Fitting a minibinder to an anti-anti-sigma factor

How can a small protein grip a surface where oily and charged groups lie side by side? This site on an anti-anti-sigma factor from Amycolatopsis posed that problem. Its leucine, valine and phenylalanine side chains sat among acids, arginines and hydroxyl groups, which give up their water at a cost.

The target sequence was: MSTPFTTSLGEAPDGGRVLTLTGEIDLTNVEELRTALDLATRDVRPVTVDLTRVEYLDSSGLTSLFAYTDDHELRIVASSLLARVLNVSGLTQVADVTIVD

The starting binder, 74 residues long, was: DERRRQFEELVEIFVSDVPRLFRKFRRQGRPGEAAGLIRSAMEEAAENWKSKGLISEEEAEELERTLDEVIDSQ

This is the structural model for those sequences.
């Protein structure tokens, strides 16, 4: 049974924003992701995108994350499950990506 | 070489997305929407990677042709 895609926006102890994503991200729900990213990046505070609960991330999800790296300070935190797709896609070259176990 | 290997892995990611997405659109009762939406998303992605300097114009064209073939085979 797959986990439903959900988003949650909160605050980090340092005053930045944390956008927590859960479940599978793909073209069928990526508009919800873009809406969440828009909301999280509305001000100048750094945004951490927490992917540690994401079970699958396709090319459309990657494209959406790429779109917010030019004008915003994004930090990406992900589990080792996503390490290959993040590395091969080149997202690690344009954003601060941390892999946690 | 290293760059060609990295591009081929990227193509594999994109190619594997296609049948998965067709299945998901089918499960959602939207099979008629799949090909057009997937093609548009893949074209946007290829342009995005090209604009970031991660793939060349020639690589973007090759990726799009490969994806068109995979989409058409569904």
């Amino acid at each position: 049974m797959s986990t439903p895609f959900t988003t949650s926006l909160g605050e980090a102890p340092d005053g930045g924003r944390v956008l927590t994503l859960t479940g599978e991200i793909d073209l069928t729900n990526v508009e919800e992701l873009r809406t969440a990213l828009d909301l999280a990046t509305r001000d100048v505070r750094p945004v951490t995108v927490d992917l540690t609960r994401v079970e699958y991330l396709d090319s459309s999800g990657l494209t959406s994350l790429f779109a917010y790296t030019d004008d915003h300070e994004l930090r990406i935190v992900a589990s080792s499950l996503l390490a290959r797709v993040l590395n091969v896609s080149g997202l690690t070259q344009v954003a601060d990506v941390t892999i946690v176990d | 070489d290293e760059r060609r290997r990295q591009f081929e892995e990227l193509v594999e990611i994109f190619v594997s997305d296609v049948p998965r997405l067709f299945r998901k659109f089918r499960r959602q009762g939207r099979p008629g929407e799949a090909a057009g939406l997937i093609r548009s998303a893949m074209e946007e992605a290829a342009e995005n990677w090209k604009s970031k300097g991660l793939i060349s114009e020639e690589e973007a064209e090759e990726l799009e042709r490969t994806l068109d073939e995979v989409i058409d085979s569904q």

All structures and effects on binding were computed, and none was measured. Each candidate carried mutations in the binder and was compared with the baseline, the best design up to that point. The binder met the target mainly through its first two helices.

The first candidate had serine in place of Asp1 and asparagine in place of Met42, and it came out ahead in the prediction. Position 1 had no steady target contact either way, while on the second helix Met42 had only grazed the target's Ser59 and asparagine made no lasting contact. The contacts did not explain the gain, but both mutations entered the baseline.

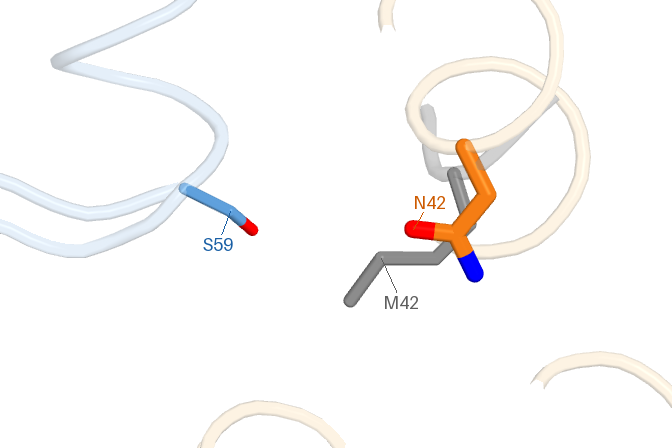
Asparagine in place of Met42 near the target's Ser59, with the old side chain gray, the new one orange and target residues blue. These views use one predicted model apiece and draw its polar contacts as dashes; the text goes by what most predictions agree on, which may be fewer bonds.

With tyrosine in place of Leu10 and aspartate in place of Glu44, computed binding went down sharply. Leu10, on the first helix, had brushed the target's Val88 and Ser89, whereas tyrosine lay against Ser59. On the second helix, the shorter aspartate lost the salt bridge Glu44 had made to the target's Arg34. Either change could have done the damage.

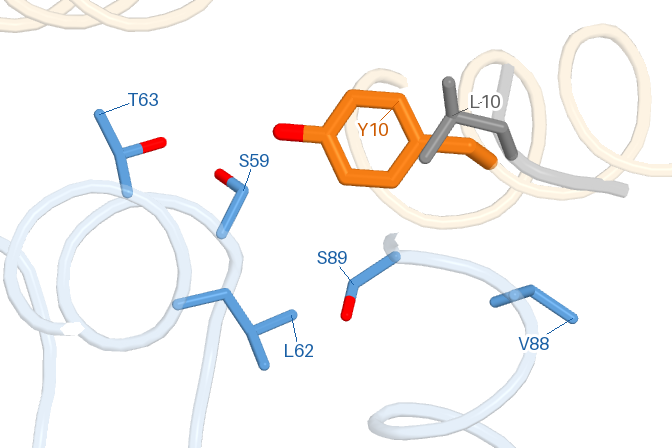
Tyrosine in place of Leu10, with the target's Ser59, Val88 and Ser89.

Phenylalanine in place of Ile13, together with glycine in place of Asp17, was predicted to be neutral. The ring kept the target's Val85 and traded Val88 for Asp58, Ser59 and Leu62, while glycine gave up hydrogen bonds to Tyr56 and Ser59. New packing may have offset the lost bonds. The baseline stayed.

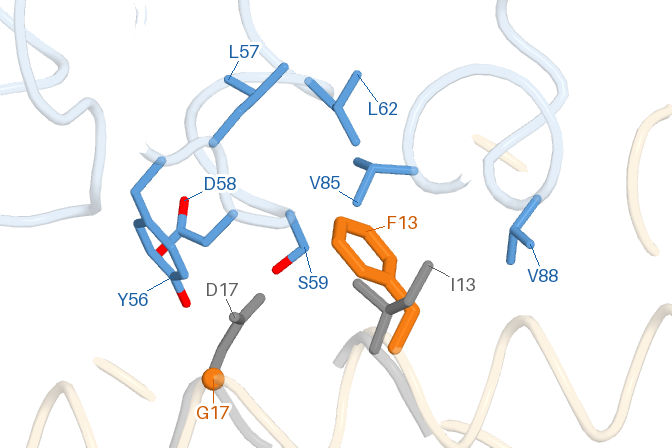
Phenylalanine in place of Ile13 and glycine in place of Asp17, with the target's Tyr56, Ser59, Leu62 and Val85.

Tyrosine in place of Phe25 left computed binding about level. This first-helix ring had rested on the target's Leu27 and Thr28, and with the added hydroxyl it kept only Thr28. Phenylalanine was retained.

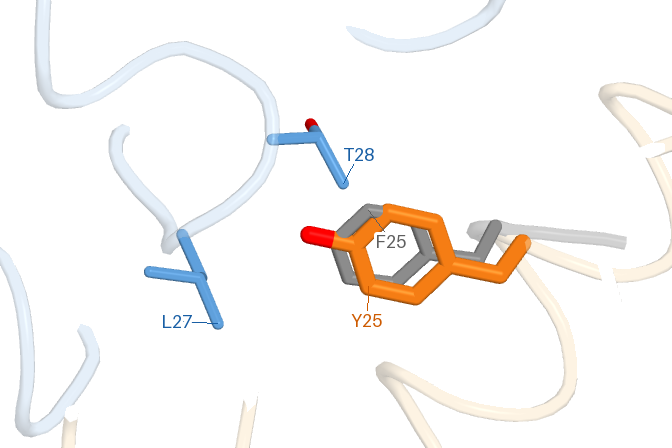
Tyrosine in place of Phe25, beside the target's Leu27 and Thr28.

A candidate with leucine in place of both Lys24 and Ala45 came out far behind in the prediction, and the complex could not be modelled reliably. Lys24 had formed salt bridges with the target's Glu24 and Asp26, and Ala45 had sat against its Thr63. Lost charge pairing or crowding at the small alanine site were both possible causes.

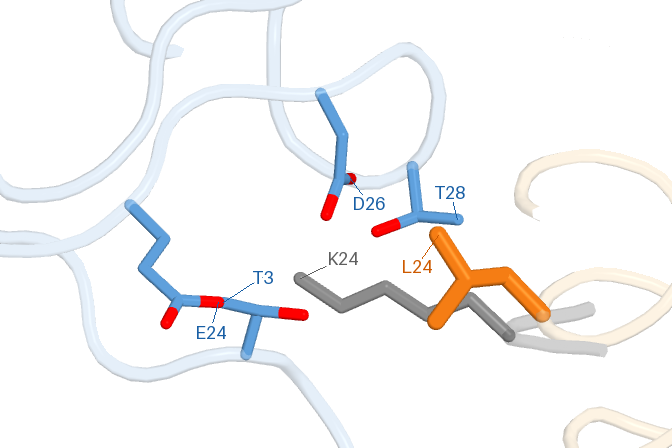
Leucine in place of Lys24, with the target's Glu24, Asp26 and Thr28.

Leucine in place of Glu12 made little difference to the prediction and was not kept. In this baseline the first-helix glutamate only skimmed the target's Arg84, so there was apparently little to lose, and leucine found no steady partner.

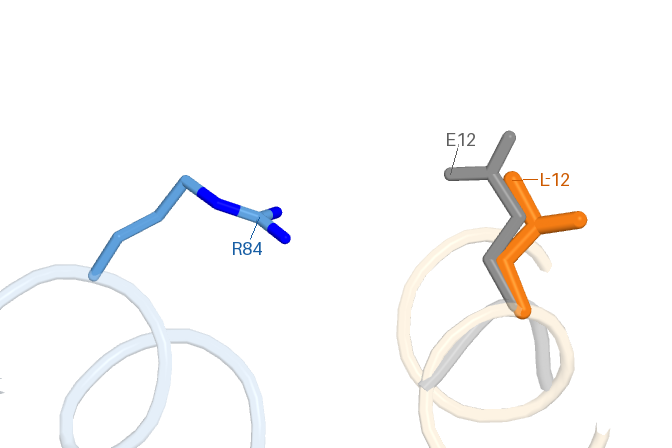
Leucine in place of Glu12, near the target's Arg84.

With phenylalanine in place of Lys52, computed binding went up. The lysine, late in the second helix, had lain on the target's Phe66, hydrogen-bonded to its backbone and to Thr69, and paired with Asp70. The ring instead packed against Phe66, Asp70 and Val94. Covering this largely hydrophobic patch probably outweighed the polar bonds, which compete with water. This became the baseline.

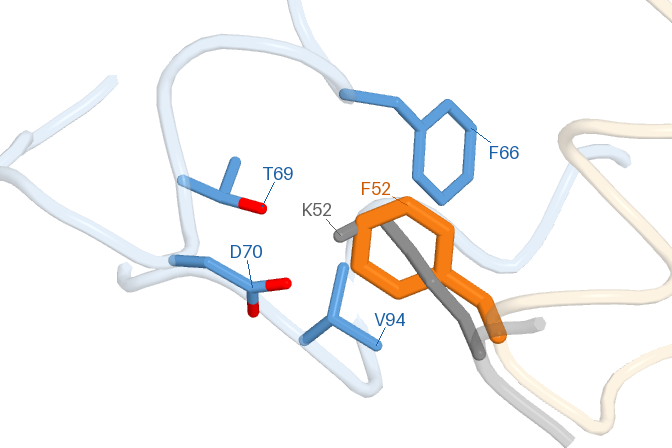
Phenylalanine in place of Lys52, among the target's Phe66, Thr69, Asp70 and Val94.

Glutamine in place of Leu10 was predicted to be strongly deleterious. It gained packing and a backbone hydrogen bond at the target's Val88, which leucine had only brushed. Yet the binder's Glu9 lost Val88, and its Trp49 lost Leu62 and Thr63. Leucine may have mattered chiefly for holding its neighbours in position, a role that a polar amide, or the bulky tyrosine earlier, might fill poorly.

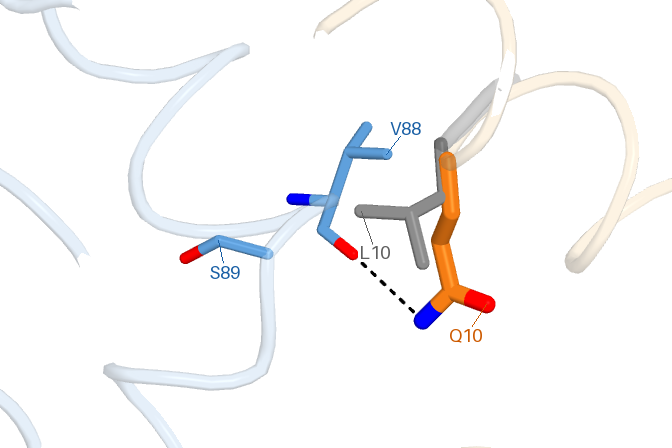
Glutamine in place of Leu10, beside the target's Val88 and Ser89.

Tyrosine in place of Phe52 came out behind in the prediction. The ring kept the target's Phe66 but lost Asp70 and Val94, and the binder's Asn48 slipped off Thr63 and Phe66. The hydroxyl presumably kept the ring from seating as well.

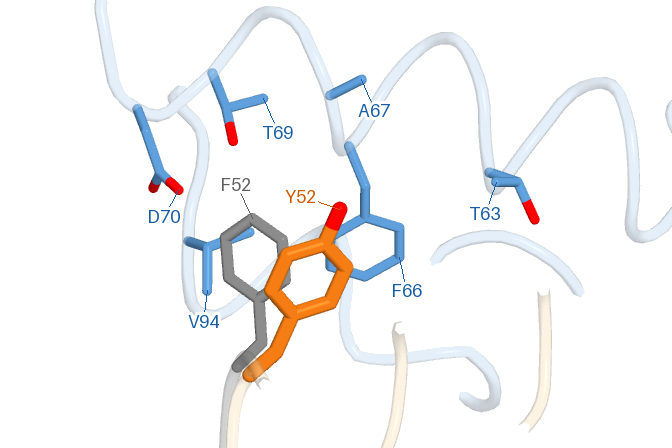
Tyrosine in place of Phe52, with the target's Phe66, Asp70 and Val94.

Threonine in place of Asn48, combined with glutamine in place of Trp49, was predicted to be beneficial. Threonine covered the target's Thr63 and Phe66 as asparagine had. Glutamine shed tryptophan's packing on Leu62, Thr63 and Phe66 but preserved its hydrogen bond to the Ser89 backbone. On the first helix, Glu9 gained a salt bridge to the target's Arg84, and Leu10 settled on Val88. The binder may have seated better overall, though neither mutation could be credited alone. Both joined the baseline.

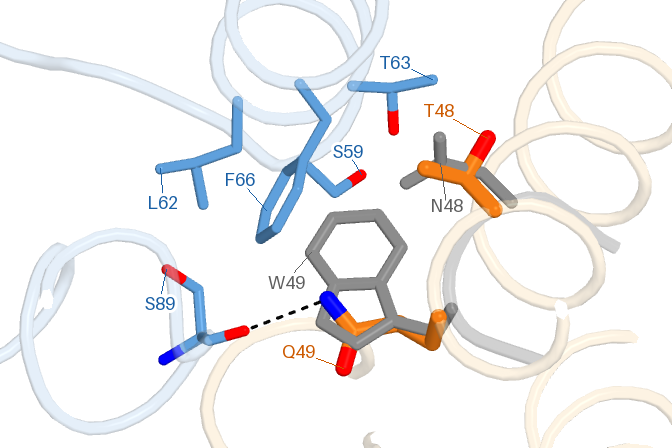
Threonine in place of Asn48 and glutamine in place of Trp49, with the target's Thr63, Phe66 and Ser89.

The prediction hardly moved with tyrosine in place of Phe14 and asparagine in place of Asp17. Either ring lay on the target's Ser59. Asparagine kept the hydrogen bonds to Tyr56 and the Ser59 backbone, losing another to Ser59 but also removing a negative charge beside Asp58. Those effects may have cancelled, and the baseline stood.

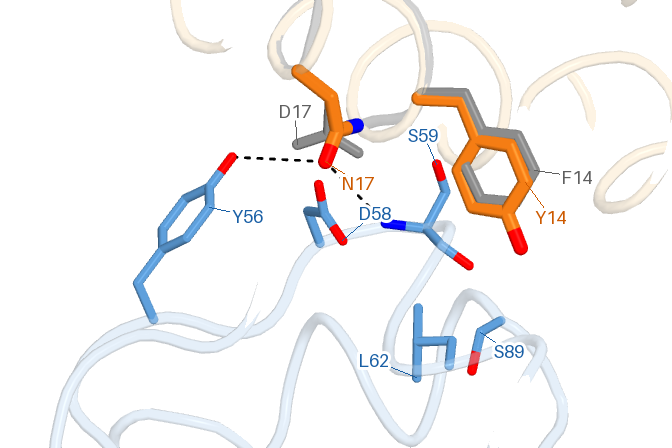
Tyrosine in place of Phe14 and asparagine in place of Asp17, with the target's Tyr56, Asp58 and Ser59.

Computed binding fell steeply with phenylalanine in place of Ala41 and proline in place of Thr48, and no trustworthy binding arrangement emerged. Ala41 had fitted against the target's Leu27, and Thr48 against Thr63 and Phe66. A large ring might have clashed, or proline, lacking a backbone NH, might have disrupted the second helix.

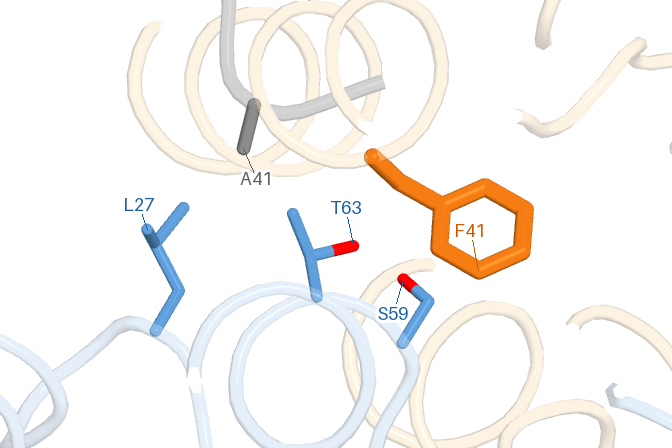
Phenylalanine in place of Ala41, laid onto the baseline's pose, with the target's Leu27, Ser59 and Thr63.

Leucine in place of Glu12, this time with phenylalanine in place of Leu21, came out behind in the prediction. Glu12 now had a salt bridge with the target's Arg84 to lose, so its earlier neutral result did not clear it. The ring at 21 kept leucine's contacts with Asp26 and Leu27 and also reached Asp58, a poor partner for a nonpolar group. The blame could not be divided.

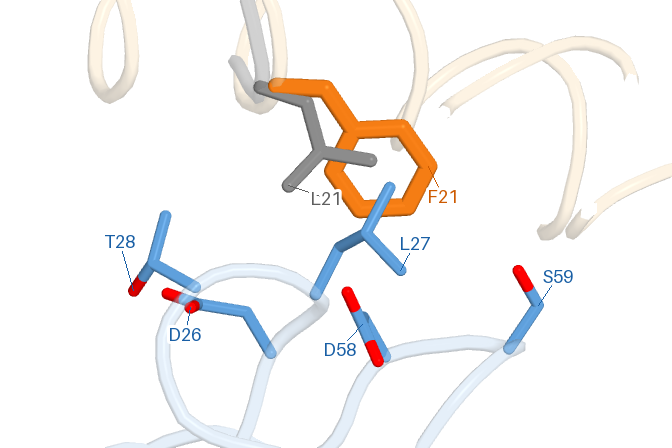
Phenylalanine in place of Leu21, with the target's Asp26, Leu27 and Asp58.

Leucine in place of Gln49 was predicted to be deleterious. It gained packing on the target's Phe66 but could not donate the hydrogen bond to the Ser89 backbone. Tryptophan and glutamine had both supplied that bond, suggesting that a donor mattered more here than hydrophobic contact.

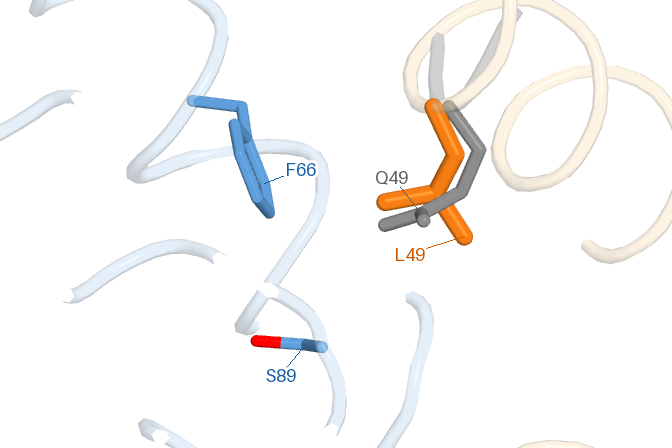
Leucine in place of Gln49, with the target's Phe66 and Ser89.

With tryptophan in place of Glu9 and alanine in place of Leu54, computed binding went down. Tryptophan still lay against the target's Arg84 and Val88 but forfeited the salt bridge. In the loop after the second helix, alanine lost leucine's hold on the target's Phe66 and Gly90 and only grazed Ser89. Both losses could have contributed.

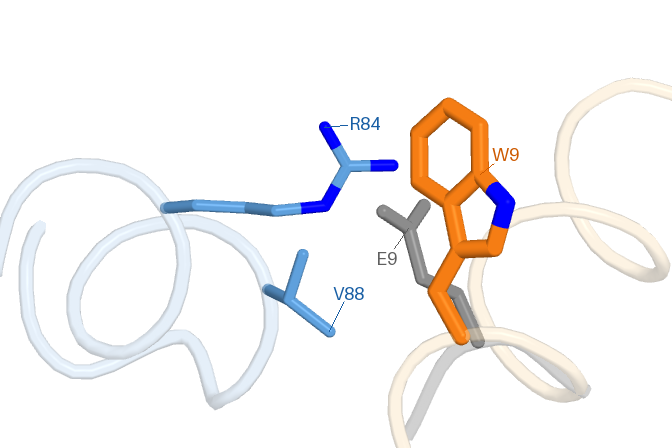
Tryptophan in place of Glu9, against the target's Arg84 and Val88.

Arginine in place of Ile38 came out about even in the prediction. Where isoleucine had scarcely reached the target's Leu27 from the second helix, arginine packed on it, paired with Asp58 and hydrogen-bonded to Ser59. However, the binder's Leu21, Phe25 and Gln28 lost contacts along the target's Asp26 to Thr28 loop, perhaps cancelling the gain. Isoleucine stayed.

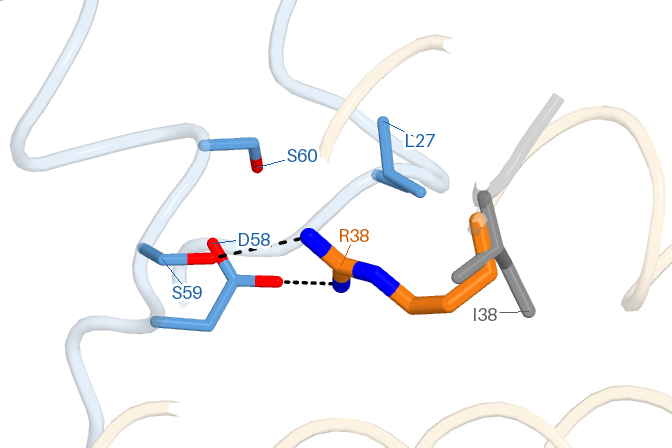
Arginine in place of Ile38, with the target's Leu27, Asp58 and Ser59.

Alanine in place of Lys24 was predicted to be neutral and was not adopted. The salt bridges to the target's Glu24 and Asp26 vanished, so they apparently added little. That cast suspicion on leucine at 45 in the earlier pair, although neither leucine had been tested alone.

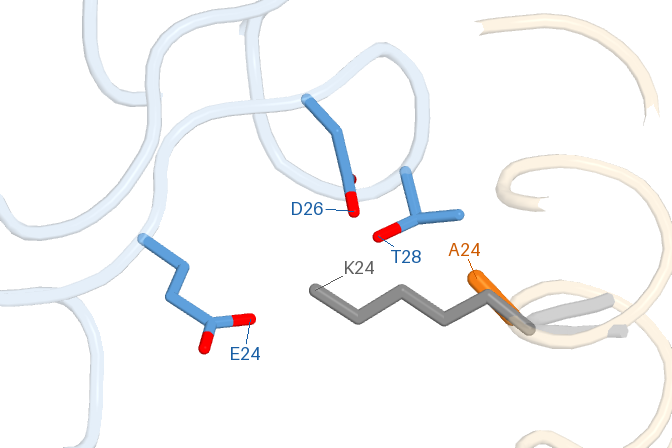
Alanine in place of Lys24, with the target's Glu24, Asp26 and Thr28.

The best design overall carried Ser1, Asn42, Thr48, Gln49 and Phe52. It came out far ahead of the start in the prediction, with a confidently modelled interface.

Its sequence was: SERRRQFEELVEIFVSDVPRLFRKFRRQGRPGEAAGLIRSANEEAAETQKSFGLISEEEAEELERTLDEVIDSQ

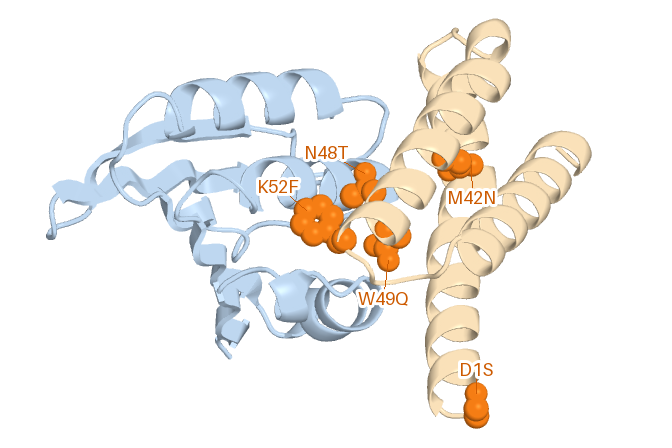
The final complex, with the target pale blue, the binder pale orange and side chains that differ from the start as orange spheres.

What, then, did this target want? The predictions most clearly favored phenylalanine at binder position 52, over the target's Phe66 and Val94, a hydrogen-bond donor such as glutamine at 49 for the Ser89 backbone, and leucine at 10 beside Val88. Paired mutations gave weaker support for threonine at 48, leucines at 21 and 54, small residues at 41 and 45, glutamates at 9 and 12 facing the target's Arg84, and glutamate at 44 facing Arg34.

The predictions argued against tyrosine at 52, glutamine at 10 and leucine at 49 and, less directly, against added bulk at 41 or 45 and proline in the second helix. Extra polar bonds were no guarantee of better computed binding: the salt bridges from binder position 24 could be removed, and one from 38 added, with little predicted effect.